Editing a nanobody against hemiptericin

The target is hemiptericin from Pyrrhocoris apterus: DVELKGKGGENEGFVGLKAQRNLYEDDRTSLSGTVKGQSQWKDPYPAQHAGMARLDGTRTLIENDRTKVTGSGFAQREVATGMRPHDSFGVGVEATHNIYKGKNGEVDVFGGVQRQWNTPDRHQARGGIRWRF

The starting binder is a nanobody (VHH): QVKLQQSGGGLVQPGGSLRLSCAASESVINFFYMGWYRQAPGNQRELVATIFSSGYIDYADSVKGRFTISRDNAKNTVYLQMNNLEPGDTAVYYCNLLIESPDDWYDPYWGQGTQVTVSS

This is the structural model for those sequences.
Amino acid sequence: DVELKGKGGENEGFVGLKAQRNLYEDDRTSLSGTVKGQSQWKDPYPAQHAGMARLDGTRTLIENDRTKVTGSGFAQREVATGMRPHDSFGVGVEATHNIYKGKNGEVDVFGGVQRQWNTPDRHQARGGIRWRF
Amino acid sequence: QVKLQQSGGGLVQPGGSLRLSCAASESVINFFYMGWYRQAPGNQRELVATIFSSGYIDYADSVKGRFTISRDNAKNTVYLQMNNLEPGDTAVYYCNLLIESPDDWYDPYWGQGTQVTVSS
Repeated sequence: DVELKGKGGENEGFVGLKAQRNLYEDDRTSLSGTVKGQSQWKDPYPAQHAGMARLDGTRTLIENDRTKVTGSGFAQREVATGMRPHDSFGVGVEATHNIYKGKNGEVDVFGGVQRQWNTPDRHQARGGIRWRF
Repeated sequence: QVKLQQSGGGLVQPGGSLRLSCAASESVINFFYMGWYRQAPGNQRELVATIFSSGYIDYADSVKGRFTISRDNAKNTVYLQMNNLEPGDTAVYYCNLLIESPDDWYDPYWGQGTQVTVSS
């Protein structure tokens, strides 16, 4: 999936590219890539160039009729005019377990943890209960 | 339309400190990039400090260890703390913000500029 966009005028404008592609996919595993780049100008300010490239992967680690555990990961590069490229990485695990299925709806519990490198949020954990009635 | 309002500049002696502020007129939680530029008379505008949406922060080599960029999301404000100021830091400082629009493109915004003068 590729999208190009541009708009120009005498004193300001921009051009940009976004692309996303599923690089691999089967019943349990997915890998996708994303790139985005944009250049813009607005007098009297200097022209700016910014962008990112990212890989995202997921894999179902466990799945049965009540439980699903999914692992995930990403690698990302961000760039902007005048600065060195910045790389960041992360992995995570999330689990959902169905505790009730009935005529009046379903109730799941869920939880997950993640850890990232070269970011301010080095690790996070969360959980909760979701129901529909 | 977002407007950026800068404050905090002025005249300071060498070795002194100033904190610049750049406040957005409305909530900006989906930014890609926030940065500070400066321009001295006769020079091209240069990037001083930046913070990406990932939380990564980078500084120009000339200001590392002396300047700190930060943000306060509750106040929609980005700060530049400048310590150990030198006469070479004299410039007009501009804040810049790239916001991700709902269609996932970037919209740039610039502050009006703040004069910082370091007199020997």

All structures and binding changes here are computed predictions, not laboratory observations. Residues are numbered sequentially along each chain, not by an antibody scheme, and every edit is to the binder.

The site lies mostly on the target's strands. The binder's CDR3 loop meets target Lys5, Lys18, Lys36, Gln38 and Gln40, while CDR2 faces target Glu78, Met83 and His86. CDR1 and the framework add further contacts, the latter reaching target Tyr45 and Pro46 in a loop.

Does predicted binding rise after Ser54→His, which replaces a CDR2 serine hydrogen-bonded to target Glu78? No, it stays flat, and the starting design remains the baseline, the best design so far. The histidine gives up that bond and rests against target His86, so the bond seems dispensable or offset by the new contact.

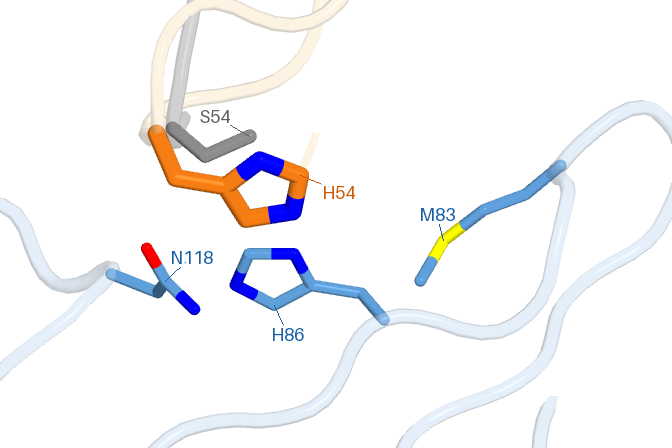
Ser54→His near target Met83, His86 and Asn118, with the old binder laid onto the new pose, the old side chain gray, the new one orange and target residues blue. The close-ups each come from a single predicted structure, whose polar contacts are dashed; some don't hold up in repeat predictions, and the text doesn't count them.

Does binding get worse or better with Ser54→Pro + Tyr59→Trp + Tyr106→Asp? Ser54 bonds to target Glu78, Tyr59 grazes target Met83, and Tyr106 in CDR3 lies against target Lys36 and Gln38. The prediction is worse, and the baseline stays. No reliable pose emerges, so contacts cannot explain why. Losing the ring at 106 or constraining CDR2 with proline could each contribute.

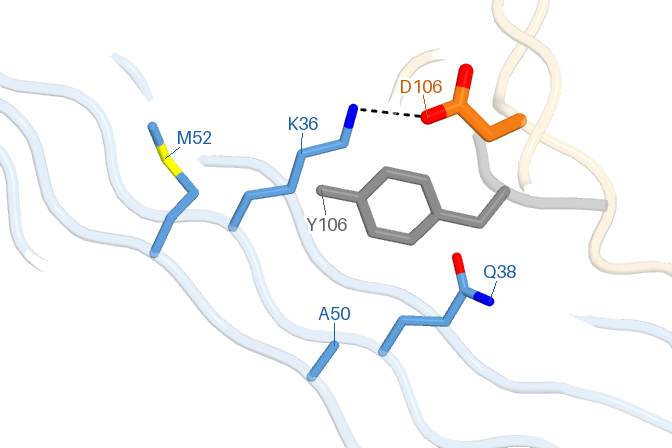
Tyr106→Asp with target Lys36, Gln38, Ala50 and Met52.

Is Tyr106→Trp, which enlarges that same ring beside target Lys36 and Gln38, predicted to give the better binder? Yes, and it becomes the baseline. Tryptophan keeps both contacts and a backbone hydrogen bond to target Gln38, while also reaching target Ala50, Gly51 and Met52. Its broader ring probably buries more of this largely nonpolar patch.

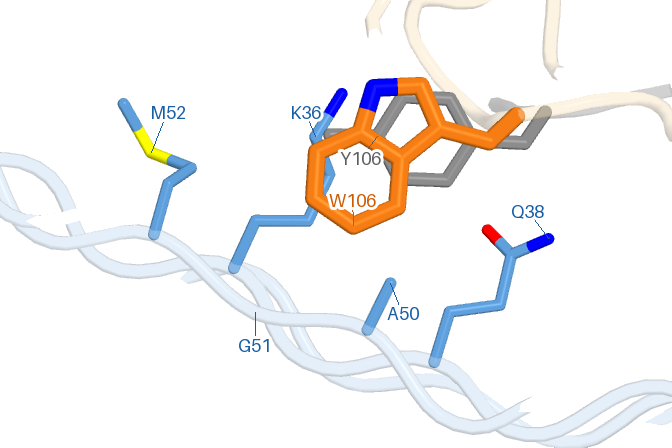
Tyr106→Trp with target Lys36, Gln38, Ala50, Gly51 and Met52.

How would binding shift with Ser54→Thr + Asp104→Gly + Pro108→Asn? Ser54 bonds to target Glu78; in CDR3, Asp104 makes salt bridges and backbone hydrogen bonds with target Lys18 and Lys36, and Pro108 touches target Gln40. Binding is predicted to strengthen, and all three edits enter the baseline.

Thr54 keeps the bond to target Glu78 and adds packing there, while Asn108 touches target Gln40 and Gln48. Gly104 retains only the backbone bond to target Lys36, and binder Tyr37 gains hydrogen bonds to target Gln48 and the Thr81 backbone. A better fit may outweigh the lost salt bridges, but this variant cannot assign credit to one edit.

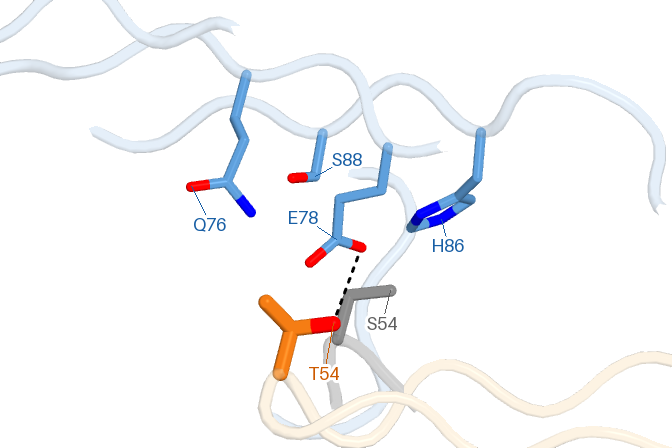
Ser54→Thr with target Gln76, Glu78 and His86.

What does Glu100→Asp do to the interaction, given that this CDR3 glutamate forms a salt bridge with target Lys36? Nothing notable: predicted binding holds, and the baseline is unchanged. The shorter aspartate has no lasting target contact. The bridge may be worth little, or new contacts elsewhere may compensate.

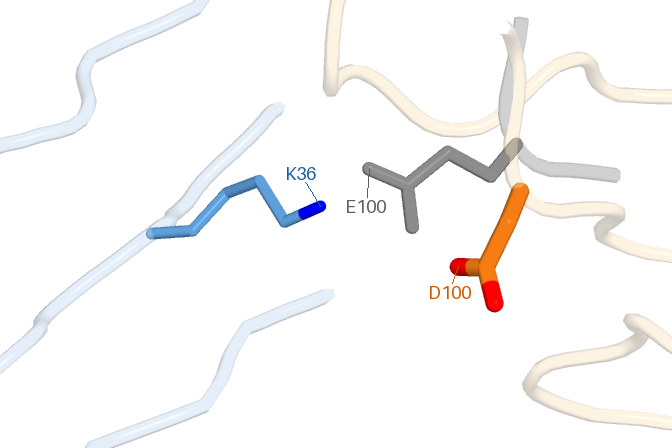
Glu100→Asp with target Lys36.

Is Tyr56→Thr + Asp58→Tyr + Glu100→Gln neutral for binding? In CDR2, Tyr56 rests on target Met83 and His86 and Asp58 pairs with target Arg84, while Glu100 pairs with target Lys36. No, it is predicted to be highly detrimental and is dropped. Thr56 touches and hydrogen-bonds to target His86, but both salt bridges vanish. Since losing the bridge at 100 was tolerated before, the one at 58 is the stronger suspect, though it is not tested alone here.

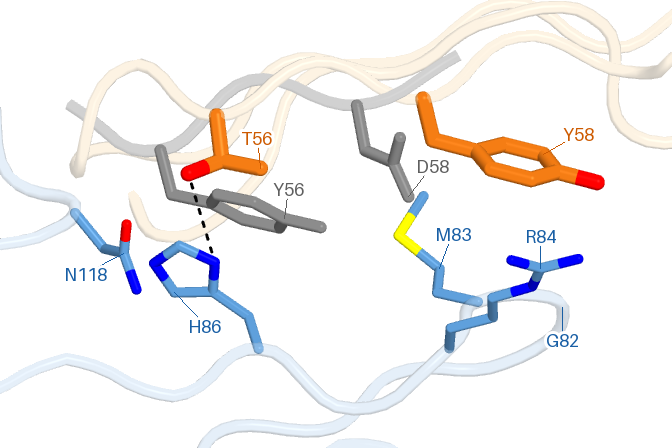
Tyr56→Thr + Asp58→Tyr with target Gly82, Met83, Arg84 and His86.

Does binding rise after Phe52→Leu + Tyr56→Ser + Trp106→Arg? Phe52 in CDR2 touches target Glu78 and Met83, Tyr56 touches target Met83 and His86, and Trp106 covers the patch between target Lys36 and Met52. No, predicted binding falls sharply, and the baseline stands. Leu52 meets target Met83 and His86, while Ser56 has no steady partner. Arg106 gains a salt bridge to target Glu78 but leaves the nonpolar patch and brings positive charge near target Lys36, plausibly a poor trade.

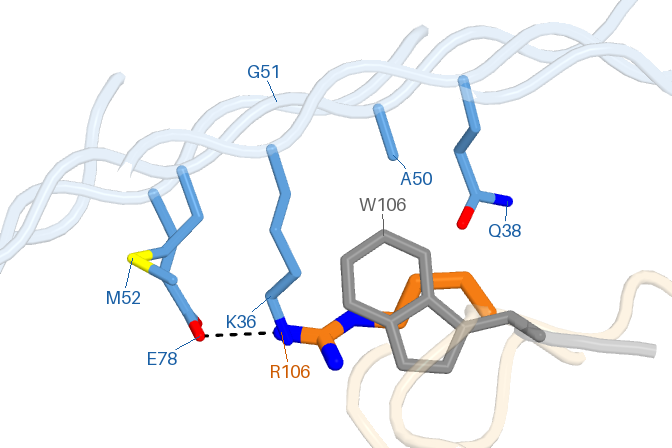
Trp106→Arg with target Lys36, Gln38, Met52 and Glu78.

Does binding get worse or better with Tyr56→Gly, which removes the ring lying on target Met83 and His86? Most likely neither, so the baseline keeps its tyrosine. Glycine hardly reaches either residue, while binder Tyr33 and Thr50 pick up contact with target Met83. The ring appears to contribute little that other residues cannot replace.

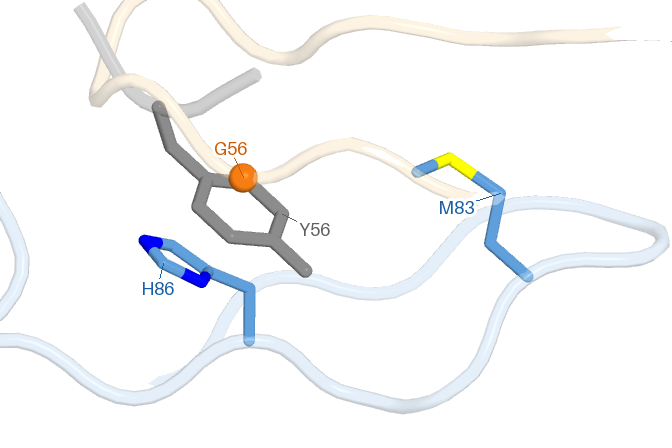
Tyr56→Gly with target Met83 and His86.

Is Tyr33→Leu + Tyr56→Leu + Leu98→Val predicted to give the better binder? Tyr33 in CDR1 sits on target Ala80, Tyr56 on target Met83 and His86, and Leu98 in CDR3 on target Gln48. No, it is predicted worse and is set aside. All three smaller side chains only skim the target. Because position 56 tolerates glycine, the cost more likely comes from 33, 98 or the combined loss of packing.

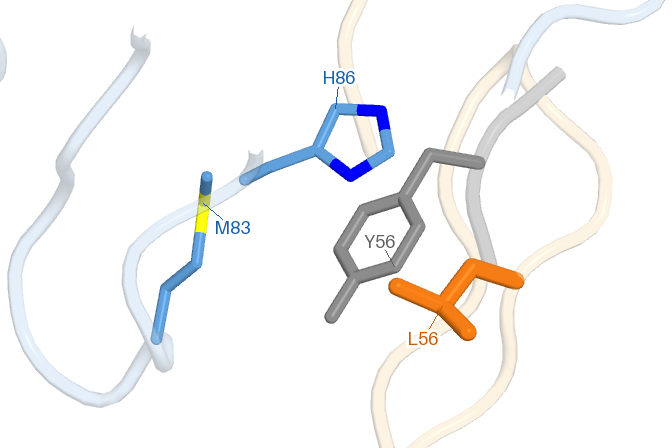
Tyr56→Leu with target Met83 and His86.

How would binding shift if the binder took on Gly55→Met, at a CDR2 glycine that just brushes target Pro120? It would likely weaken, so glycine stays. Methionine does settle against target Pro120, but binder Tyr37 loses its hydrogen bond to target Gln48. The local contact does not explain the decline; the loop may need glycine's backbone freedom.

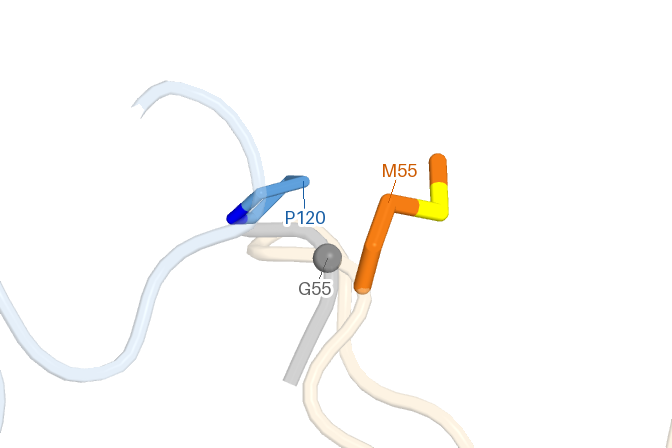
Gly55→Met with target Pro120.

What does Gly104→Ala do to the interaction, where glycine makes a backbone hydrogen bond to target Lys36? It greatly loosens the modelled interaction and is not kept. The backbone bond survives, though binder Asn96 loses its bond to target Gln48 and binder Trp105 loses touch with target Phe14. So large a cost for a methyl group suggests tight space or a backbone shape that favors glycine.

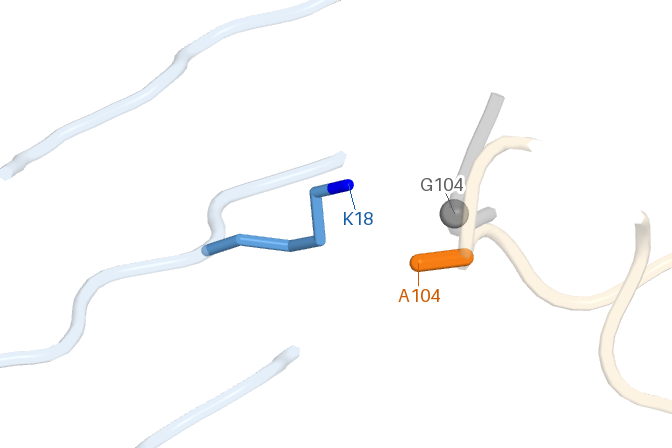
Gly104→Ala with target Lys18.

Is Gly104→Gln, a longer, polar replacement for the glycine bonded to target Lys36, a neutral change? No, it is predicted to be strongly detrimental, and the baseline stays. The backbone bond again persists, while binder Tyr37 loses its bond to target Gln48. Glutamine adds no contact of its own and probably disturbs the loop as alanine does.

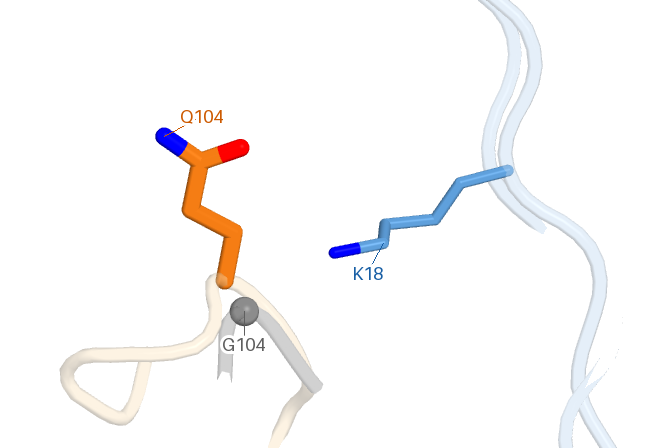
Gly104→Gln with target Lys18.

Does binding rise after Gly104→Tyr, which puts an aromatic ring at that same backbone link to target Lys36? No, it is predicted to fall steeply, and glycine remains. The pose is too uncertain to read contacts from. With small, polar and aromatic replacements all faring badly, this position seems to prefer having no side chain.

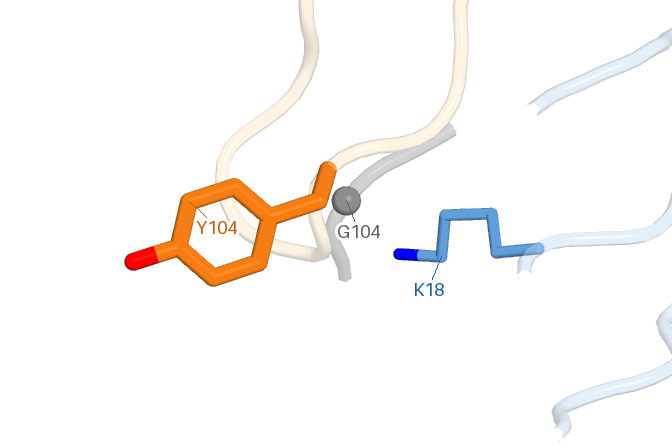
Gly104→Tyr with target Lys18.

Does binding get worse or better with Phe32→Asn + Phe52→Trp + Asp58→Asn? Phe32 in CDR1 touches target Met52, binder Phe52 touches target Glu78 and Met83, and Asp58 pairs with target Arg84. Much worse, most likely, so none is carried forward. Trp52 extends onto target Val79 and Ala80, but Asn32 only grazes target Glu78, and Asn58 trades its salt bridge for contact with target Met83. The lost ring, the lost charge or crowding by tryptophan could each be responsible.

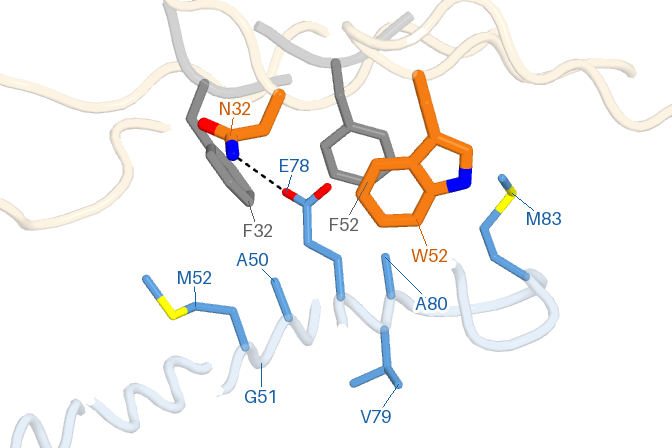
Phe52→Trp + Phe32→Asn with target Met52, Glu78, Val79, Ala80 and Met83.

Is Phe52→Leu alone, replacing the ring against target Glu78 and Met83, predicted to give the better binder? Yes, and it becomes the baseline. Leucine keeps both contacts and adds target His86. Binder Tyr33 also reaches target Met83, and binder Tyr59 gains a backbone hydrogen bond to target Arg84. A smaller hydrophobic side chain may let CDR2 seat more closely. The earlier variant containing Leu52 therefore probably suffered from its other edits.

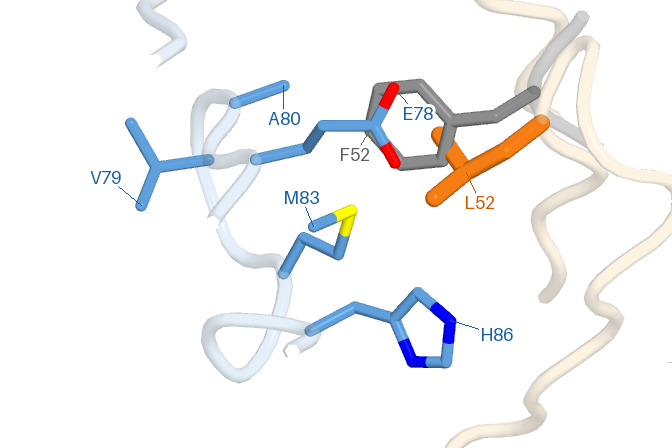
Phe52→Leu with target Glu78, Met83 and His86.

How would binding shift with Trp106→Asn, at the residue covering target Lys36, Gln38, Ala50, Gly51 and Met52? It would likely weaken a great deal, so tryptophan stays. Asparagine keeps only the packing and backbone bond with target Gln38, and binder Glu100 loses its bridge to target Lys36. As with the variants carrying aspartate or arginine here, a polar side chain seems a poor substitute for a broad ring.

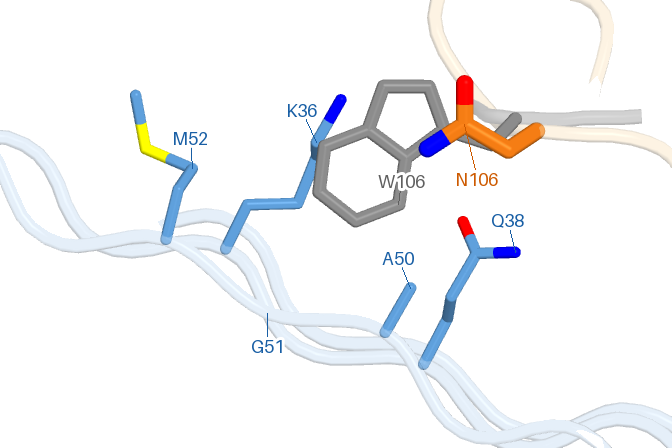
Trp106→Asn with target Lys36, Gln38, Ala50, Gly51 and Met52.

What does Asp58→Pro do to the interaction, given the aspartate's salt bridge with target Arg84? It is predicted to loosen it, and the baseline stands. Proline merely brushes target Met83, and both the bridge and binder Tyr59's backbone bond to target Arg84 disappear. Lost charge pairing fits all the replacements tried at 58, though proline may also distort the backbone.

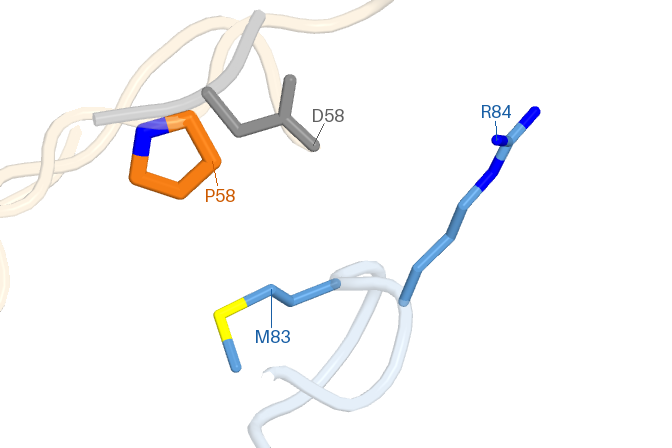
Asp58→Pro with target Met83 and Arg84.

Which design is best overall? It carries Phe52→Leu + Ser54→Thr + Asp104→Gly + Tyr106→Trp + Pro108→Asn and is predicted to bind far better than the start, with moderate confidence in its modelled interface.

Its sequence is: QVKLQQSGGGLVQPGGSLRLSCAASESVINFFYMGWYRQAPGNQRELVATILSTGYIDYADSVKGRFTISRDNAKNTVYLQMNNLEPGDTAVYYCNLLIESPDGWWDNYWGQGTQVTVSS

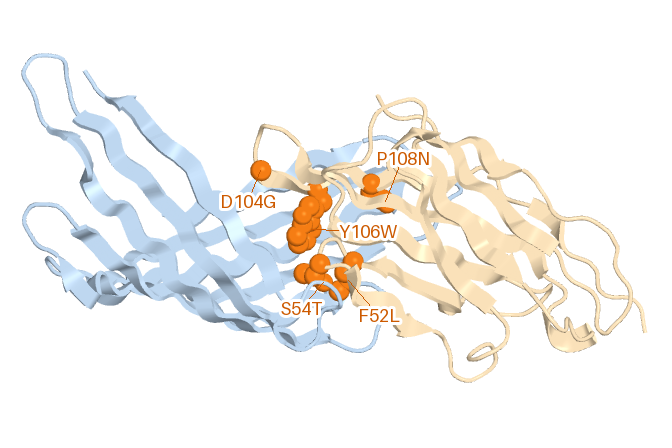
The final complex, with the target pale blue, the binder pale orange and side chains that differ from the start shown as orange spheres.

What does this target want from a binder? In CDR3, the predictions favor tryptophan at 106, reaching from target Lys36 and Gln38 onto Ala50, Gly51 and Met52, and glycine at 104. Beside them, binder Trp105 lies across the target's strands and binder Asp103 pairs with target Lys5, though neither is tested by an edit. In CDR2, they favor a compact hydrophobic leucine at 52 against target Glu78, Met83 and His86, glycine at 55, and probably a negative charge at 58 facing target Arg84.

Binder Thr54 and Asn108 belong to the best design, but their separate worth is unknown, and positions 54, 56 and 100 each tolerate a substitution. The predictions argue against adding side chains at 104, bulk at 55, or polar or charged residues in place of the ring at 106. Less certainly, they also disfavor removing the acid at 58 or shrinking the packing residues at 32, 33 and 98.